# Swapping side chains on a minibinder for DNA polymerase III subunit chi

The target was DNA polymerase III subunit chi from *Haemophilus influenzae*.

Target sequence: MAKTAQFYILTENCTLTVEEIACNLAASIWRSGKKVLISCESEAQALEIDERLWQRDPNEFVPHNLSGEATQYPTPIEISWLGKRNLQRRDLLINLQQEIPDFSHSFTQIIDFVPKDDALKTQARERYKQLRLQGWNLSTENVG

Starting binder: GDERKEEELKKALAVIYDHGKKKFGGNEELASNLVFFFTKNAKRLKAMRGKDEELIREKLEHMRQVLRPYMDDELVEKVMAALERFVS

Structure prediction before any mutation:
Amino acid sequence: MAKTAQFYILTENCTLTVEEIACNLAASIWRSGKKVLISCESEAQALEIDERLWQRDPNEFVPHNLSGEATQYPTPIEISWLGKRNLQRRDLLINLQQEIPDFSHSFTQIIDFVPKDDALKTQARERYKQLRLQGWNLSTENVG
Amino acid sequence: GDERKEEELKKALAVIYDHGKKKFGGNEELASNLVFFFTKNAKRLKAMRGKDEELIREKLEHMRQVLRPYMDDELVEKVMAALERFVS
Repeated sequence: MAKTAQFYILTENCTLTVEEIACNLAASIWRSGKKVLISCESEAQALEIDERLWQRDPNEFVPHNLSGEATQYPTPIEISWLGKRNLQRRDLLINLQQEIPDFSHSFTQIIDFVPKDDALKTQARERYKQLRLQGWNLSTENVG
Repeated sequence: GDERKEEELKKALAVIYDHGKKKFGGNEELASNLVFFFTKNAKRLKAMRGKDEELIREKLEHMRQVLRPYMDDELVEKVMAALERFVS
């Protein structure tokens, strides 16, 4: 079972935020039948992701929930933040946290980002190195 | 009062479930997820009453647009009337 991690590199010409890209990816991926976890650094970031998914094109319904919300059936997209996550297993992790979450080892696919800011780039490079040392198959793609 | 509004909400959500299920080819999980979307947002808007009425109006309009792929215009307005009464 191959473990893959793809880093999206935001180029200088990129006009999208990491949050926008994460929402676009989640909206595309759930239709393939995968269960997605978007792991945010803070509750504020999770609420921003929730709002963005809520306000997307009304003709393209994107089912999602925040960790801790009571759903009759789990949605294909859960939005979590540091210290708050449901116990359900998911297929693909979209990571927005500064450090790779401890639970990442239970996933087979990770998506991560390299932002424009130099300090955040340094943190992203450390996450990349950590995943490589853990045996993940890494790839990159430029956005912008 | 509020008990009647909650009963009307339940009826509206059942309509959403039935039409969502039809649109999703019988997929009950997606129909339930659609119902969750409307339930969560109706409750959130109700809690915002008296604070930001323009935002409530904008989000109710968005919810109306989300319904349009699932049912005809007359039914959309009936469902939205129940949601608006619940929020108000």

All structures and all effects of sequence changes were computed rather than measured.

## S32I and N41F

When S32I and N41F were modeled, the complex with the target was destabilized, so the starting design remained the incumbent, the best so far. Both swaps replaced polar side chains on binder helix 2 with hydrophobic ones. I32 kept serine's contact with target Y73 and added Q72. F41 lay against target W54, as asparagine had, but binder F37 lost that tryptophan. Crowding by a second ring may have been the cost.

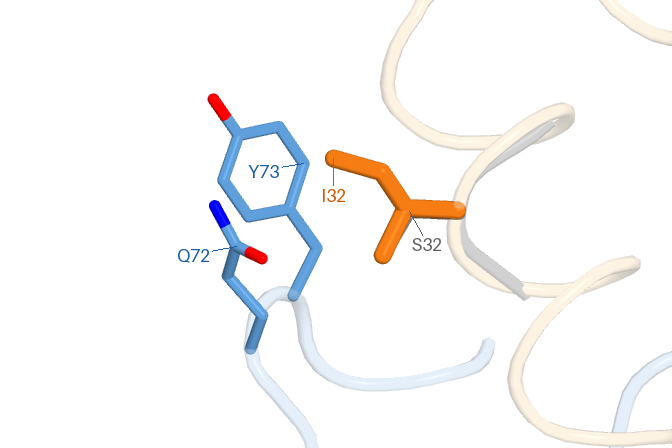
S32I beside target Q72 and Y73, with the old side chain in gray, the new one in orange and target residues in blue. Only one of the repeated predictions is pictured each time, with dashes for its possible hydrogen bonds; the description keeps to bonds found in a majority of the models.

## K59V and Q65L

Taken as a pair, K59V and Q65L were predicted to disfavor binding and were dropped. On binder helix 3, V59 still touched target W54 but could not replace lysine's salt bridge to target E51. L65 met target P58 just as glutamine had. Binder R44 also lost its bridge to target D50, so weaker charge pairing was a plausible cause.

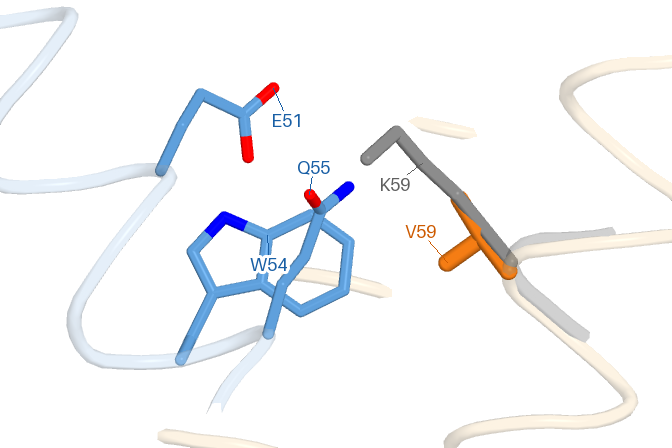
K59V with target E51, W54 and Q55.

## L34M and K59N

The prediction for L34M with K59N suggested unchanged binding, and the incumbent stayed. On helix 2, M34 took over leucine's contact with target F61. The salt bridges from binder K59 to target E51 and from binder R44 to target D50 vanished again, but N59 hydrogen-bonded to target W54 and Q55. Those bonds may have compensated in a way that valine's side chain could not.

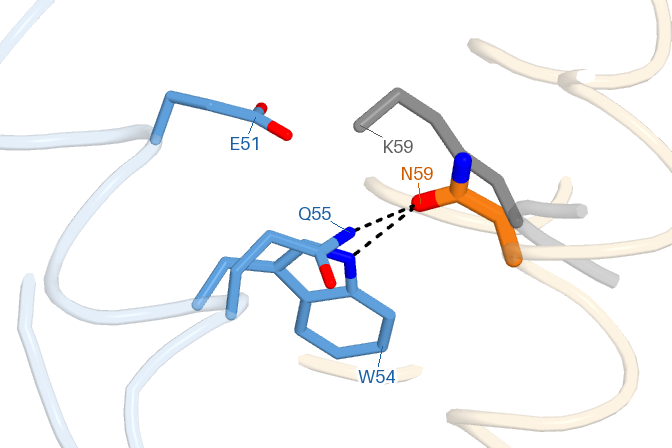
K59N with target E51, W54 and Q55.

## N41Q and P69V

With N41Q and P69V, predicted binding came out stronger than for the incumbent, and both swaps were carried forward. Q41 preserved the contact with target W54 while staying polar. On binder helix 3, P69 had only grazed target P58 and N59, whereas V69 settled against both. Binder F24 and N33 also gained contact with target F61. Valine may have covered this target loop better, and removing proline may have eased the helix, though neither swap was tested alone.

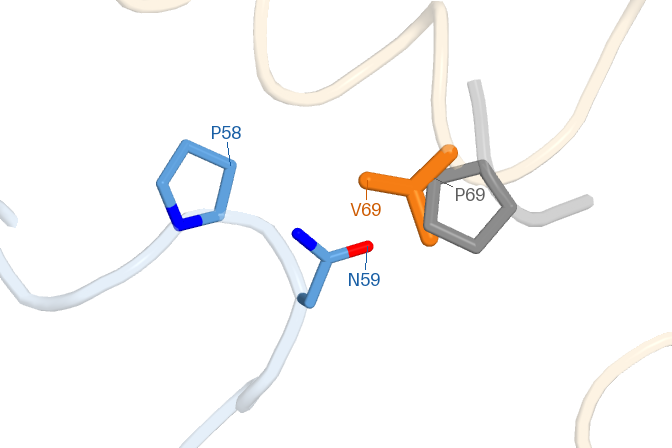
P69V beside target P58 and N59.

## E7R and A82V

Modeling E7R and A82V left the complex essentially unaffected, and the mutant was set aside. The positions lay on binder helices 1 and 4, and neither had a lasting target contact before or after. Binder Q41 slipped off target W54 at no evident cost.

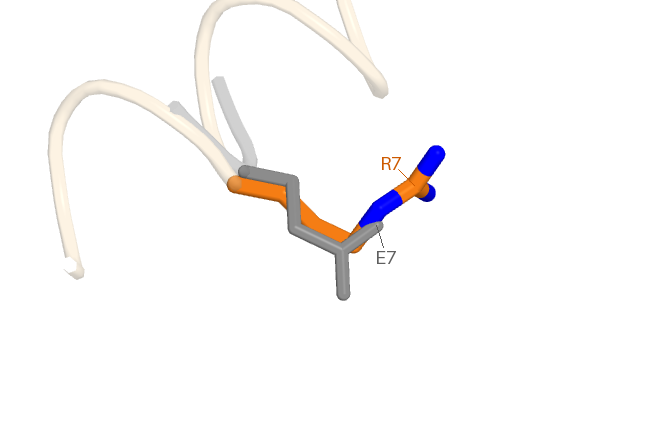
E7R, with no target residue near enough to draw.

## N33Y and Q65W

Together, N33Y and Q65W appeared to disfavor binding in the prediction, so neither was kept. On helix 2, N33 had touched target F61, P63 and T75 and hydrogen-bonded to the backbone of Y73. Tyrosine moved that bond to target P74 and spread over Y73 through P76. Binder W65 leaned on target P58, which glutamine had only skimmed. Although binder V69 lost target N59, the contacts mostly grew and did not explain the setback.

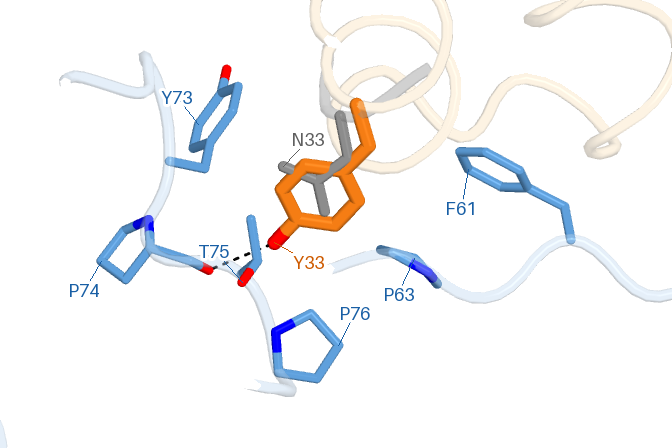
N33Y among target F61, P63, Y73, P74, T75 and P76.

## D18E and F37N

The computed result for D18E with F37N suggested better binding, and this mutant became the incumbent. Position 18, on helix 1, stayed clear of the target. On helix 2, F37 had rested against target W54 and F61 through H64. The smaller N37 kept target W54 and F61 and hydrogen-bonded to H64.

Its neighbors gained too: binder F38 reached target W54, while binder Q41 and R44 formed a hydrogen bond and a salt bridge with target E51. Removing the ring perhaps let the helix seat better, although D18E could have contributed.

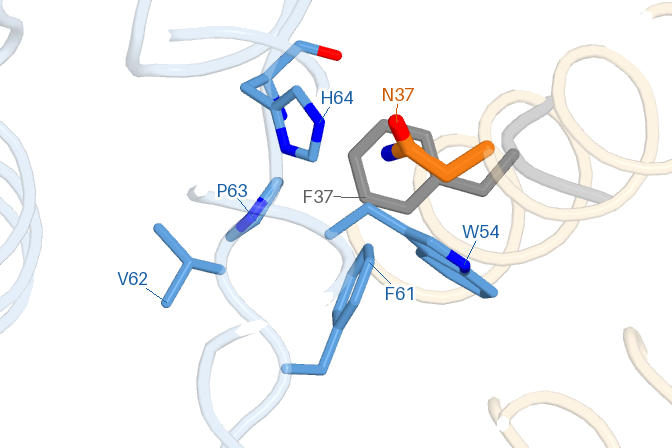
F37N with target W54, F61, V62, P63 and H64.

## N33H, F36K and H62L

With N33H, F36K and H62L, modeled binding was about equal to the incumbent's, and none was adopted. Binder H33 bonded to the backbone of target P74 instead of Y73. One helical turn along, K36 exchanged phenylalanine's packing against target N65, E69 and T71 for a salt bridge to E69. On helix 3, L62 still touched target Q55 but gave up histidine's hydrogen bonds to that residue and the W54 backbone. Gains and losses may have canceled.

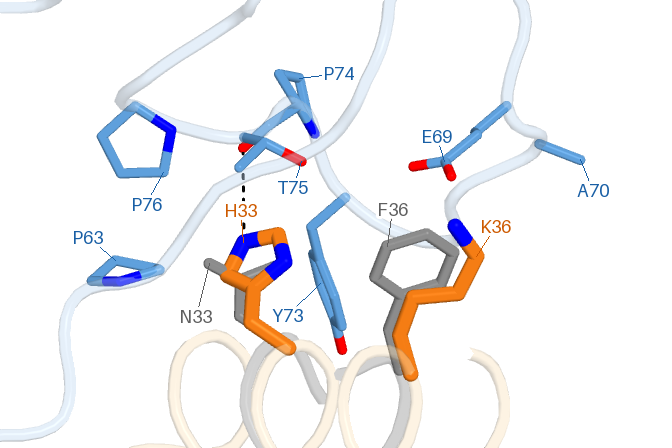
N33H and F36K with target residues including P63, E69, Y73 and P74.

## L34G and N37L

When L34G and N37L were modeled, the complex was about as stable as before, leaving the incumbent in place. Glycine nearly abandoned target F61, but binder V66 and Y70 picked up that ring, possibly covering for it. Binder L37 replaced the hydrogen bond to target H64 with packing against P63 and H64, which suggested that the bond was dispensable.

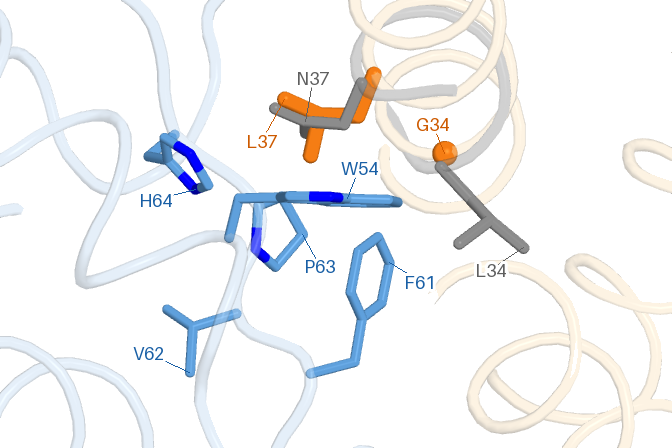
N37L and L34G with target W54, F61, V62, P63 and H64.

## E7R, G20A and R49K

Taken as a group, E7R, G20A and R49K were predicted to favor binding slightly, and all three joined the incumbent. The first two sat on binder helix 1 and the third in a loop. None made a steady target contact in either form, so the interface offered no explanation. Alanine favors helices more than glycine does and might have steadied the fold.

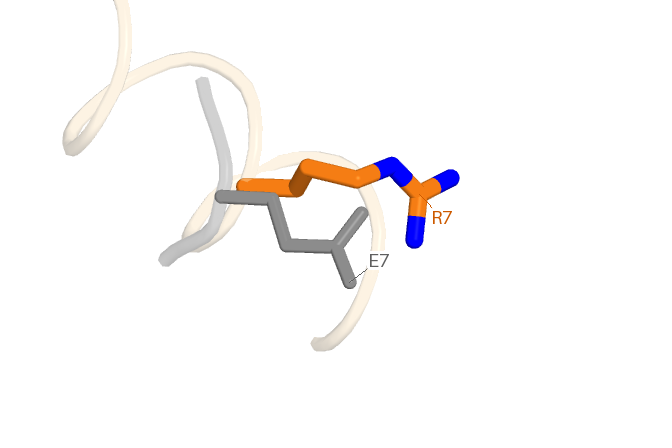
E7R, with no target residue within drawing range.

## S32Q, F36S and K40I

The prediction for S32Q, F36S and K40I pointed to far poorer binding, and the mutant was discarded. All three lay on helix 2. Q32 stayed against target Y73, while S36 held target T71 but lost E69. Binder K40 had formed salt bridges with both target D50 and E69, and isoleucine merely touched E69.

Binder R44 gained a bridge to target E69, but both it and binder Q41 let go of target E51. Putting a hydrophobic group beside these acids probably disrupted the charge network, though K40I was not isolated.

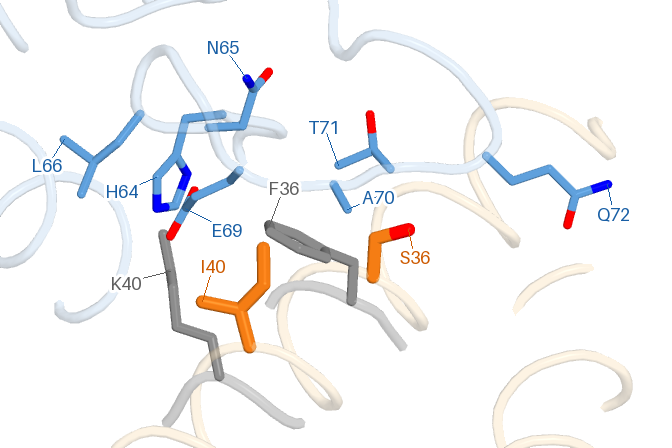
F36S and K40I with target residues including N65, E69, A70 and T71.

## F24I and F38V

With F24I and F38V, computed binding came out level with the incumbent, which was retained. On helix 1, I24 lost phenylalanine's faint contact with target F61. On helix 2, V38 scarcely reached target W54, where the larger ring had packed. Binder M63 gained contact with that tryptophan and may have filled in.

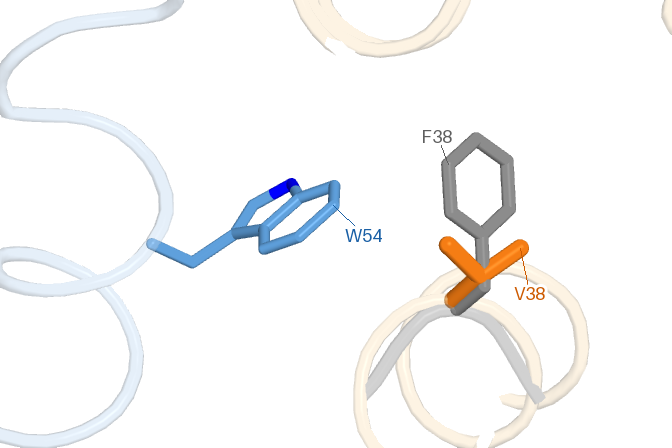
F38V beside target W54.

## E29W and H62M

Modeling E29W with H62M made little difference to the complex, and both were left behind. On helix 2, E29 had touched only target Y73, whereas tryptophan also reached W30, P63 and P76. Binder L30 lost target W30, however, and binder M62 kept target Q55 and P58 without histidine's bond to the W54 backbone. The broader aromatic contact brought no net benefit in this pairing.

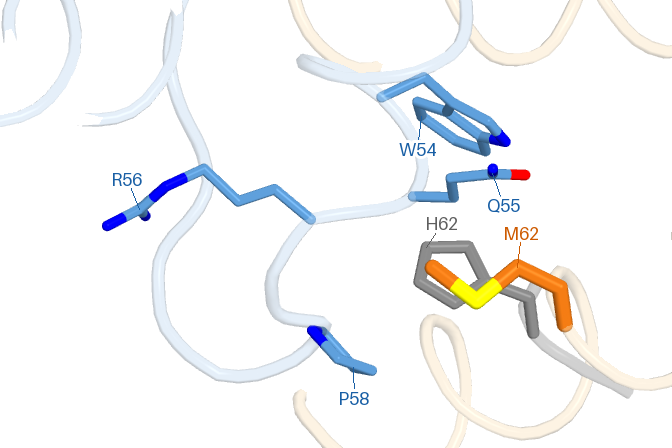
H62M with target W54, Q55, R56 and P58.

## R7E, N37Q and T39S

As a set, R7E, N37Q and T39S appeared binding-neutral in the prediction and were not adopted. Binder positions 7 and 39 had no consistent target partner. N37 touched only target W54 in this incumbent, and the longer glutamine added F61 and hydrogen bonds to the backbone and side chain of H64. Binder Q41 lost its bond to target E51, perhaps offsetting that gain. The harmless reversal at position 7 hinted that arginine had mattered little there.

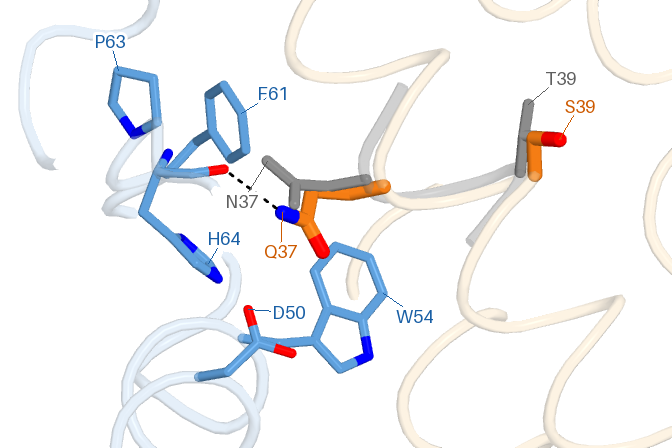
N37Q and T39S with target D50, W54, F61, P63 and H64.

## S32T, V66L and Y70L

The computed outcome for S32T, V66L and Y70L suggested no real change in binding, so the incumbent stood. Binder T32 added target Q72 to serine's contact with Y73. On helix 3, L66 kept target P58 but lost W54, and L70 gave up tyrosine's glancing contact with target F61. These modest packing changes seemed to be tolerated together.

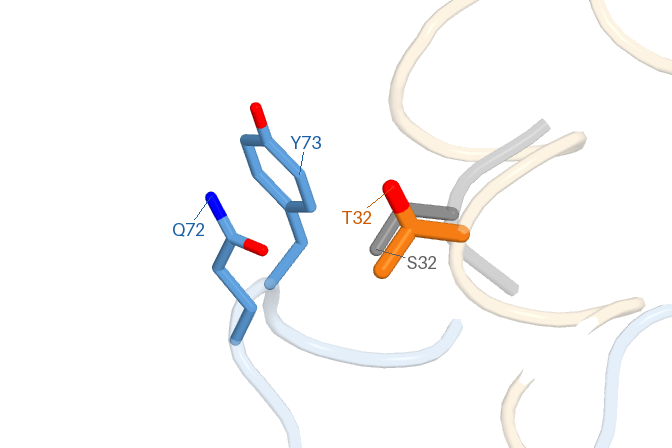
S32T beside target Q72 and Y73.

## F36S, F38S and H62S

With F36S, F38S and H62S, predicted binding was probably weaker than for the incumbent, and the swaps were dropped. Binder position 36 lost its packing against target E69 and T71, and position 38 almost left target W54. Position 62 lost its backbone hydrogen bond and only brushed target Q55. Each site had accepted another replacement, so shrinking all three at once may have removed too much contact surface.

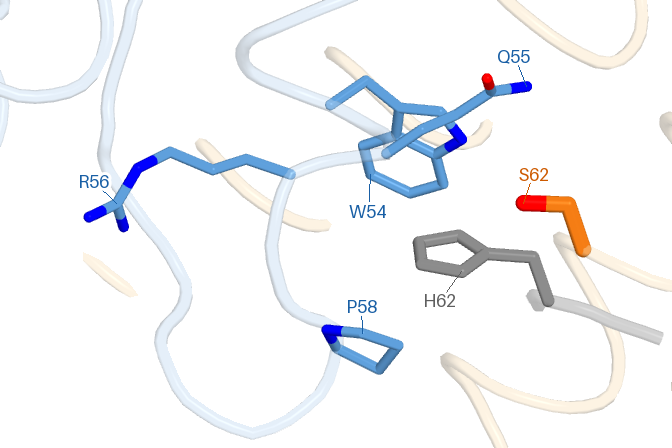
H62S with target W54, Q55, R56 and P58.

## E29Y and N37G

When E29Y and N37G were modeled, the complex was largely unaffected, and the incumbent held. Binder Y29 lay against target Y73 as glutamate had, while G37 hardly met target W54. Tolerance of glycine supported the idea that any earlier benefit at position 37 came more from removing phenylalanine than from adding asparagine.

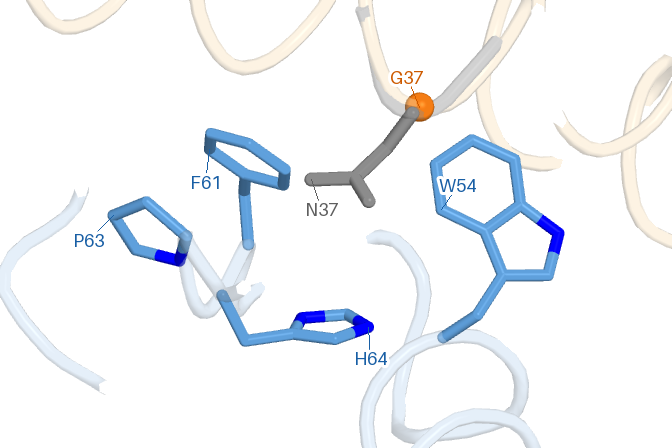
N37G with target W54, F61, P63 and H64.

## N33Q and N37L

Taken together, N33Q and N37L were predicted to be neutral for binding, and neither was kept. Binder Q33 retained target P63 and T75, lost F61 and bonded to the P74 backbone. Binder L37 extended from target W54 to F61 and H64. Possibly balancing this, binder L30 lost target W30 and P63, and binder Q41 lost its bond to target E51.

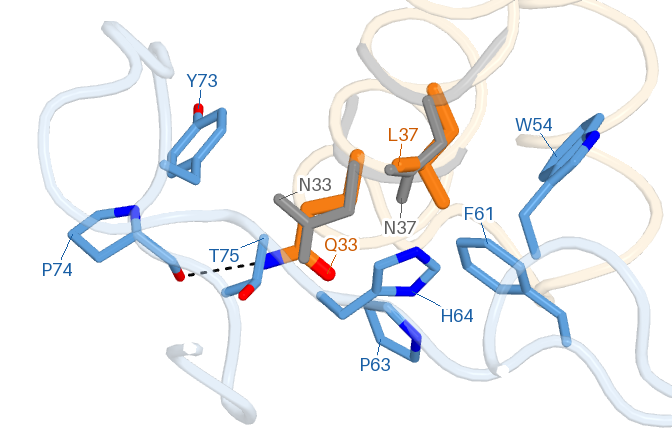
N33Q and N37L with target W54, F61, P63, H64, Y73, P74 and T75.

## F36A and H62R

The prediction for F36A with H62R suggested unchanged binding, and the incumbent remained. Binder A36 gave up target E69 and T71 and only skimmed N65. Binder R62 preserved histidine's contacts and added a hydrogen bond to the backbone of target R56. Either the ring at position 36 contributed little, or arginine made up for its loss.

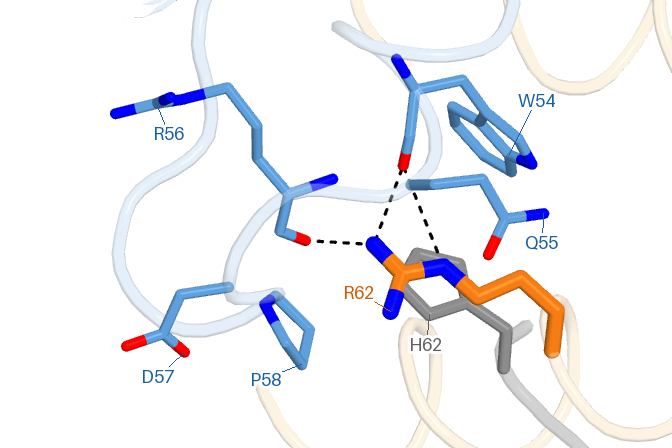
H62R with target W54, Q55, R56, D57 and P58.

## The design with E7R, D18E, G20A, F37N, N41Q, R49K and P69V

The best design carried these seven swaps. It was predicted to bind far better than the start, with a confidently modeled interface.

Final binder: GDERKERELKKALAVIYEHAKKKFGGNEELASNLVFNFTKQAKRLKAMKGKDEELIREKLEHMRQVLRVYMDDELVEKVMAALERFVS

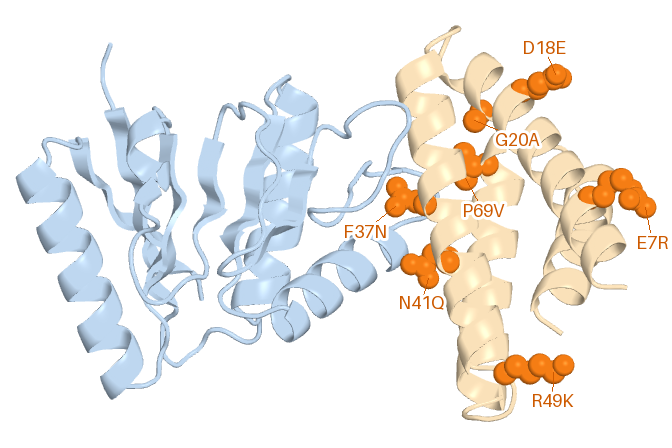
The whole final complex, with the target in pale blue, the binder in pale orange and side chains that differ from the start as orange spheres.

## What this target wants from a binder

The predictions favored positive charge facing the target's acidic patch. Binder K40 paired with target D50 and E69, binder R44 with target D50 and E51, and binder K59 with target E51, which also took a hydrogen bond from binder Q41. Asparagine was tolerated at 59, but every mutant with a hydrophobic residue at 40, 41 or 59 fared worse, always alongside other swaps.

Around those charges, the favored design packed helices 2 and 3 against the target's aromatic rings and prolines. Binder L30, N33 and L34 covered target W30, F61 and P63, while binder F38, H62, V66 and V69 covered target W54 and P58. Position 37 did well with asparagine and accepted glutamine, leucine or glycine. Position 62 accepted sizable side chains, polar or not.

The predictions argued against restoring phenylalanine at binder position 37 or proline at 69, and probably against cutting 36, 38 and 62 down to serine together. They also favored keeping glutamine at 65, since both mutants with a hydrophobic replacement lost ground. Large aromatics at 29 or 33 brought no gain in the combinations tried, even when they touched more of the target.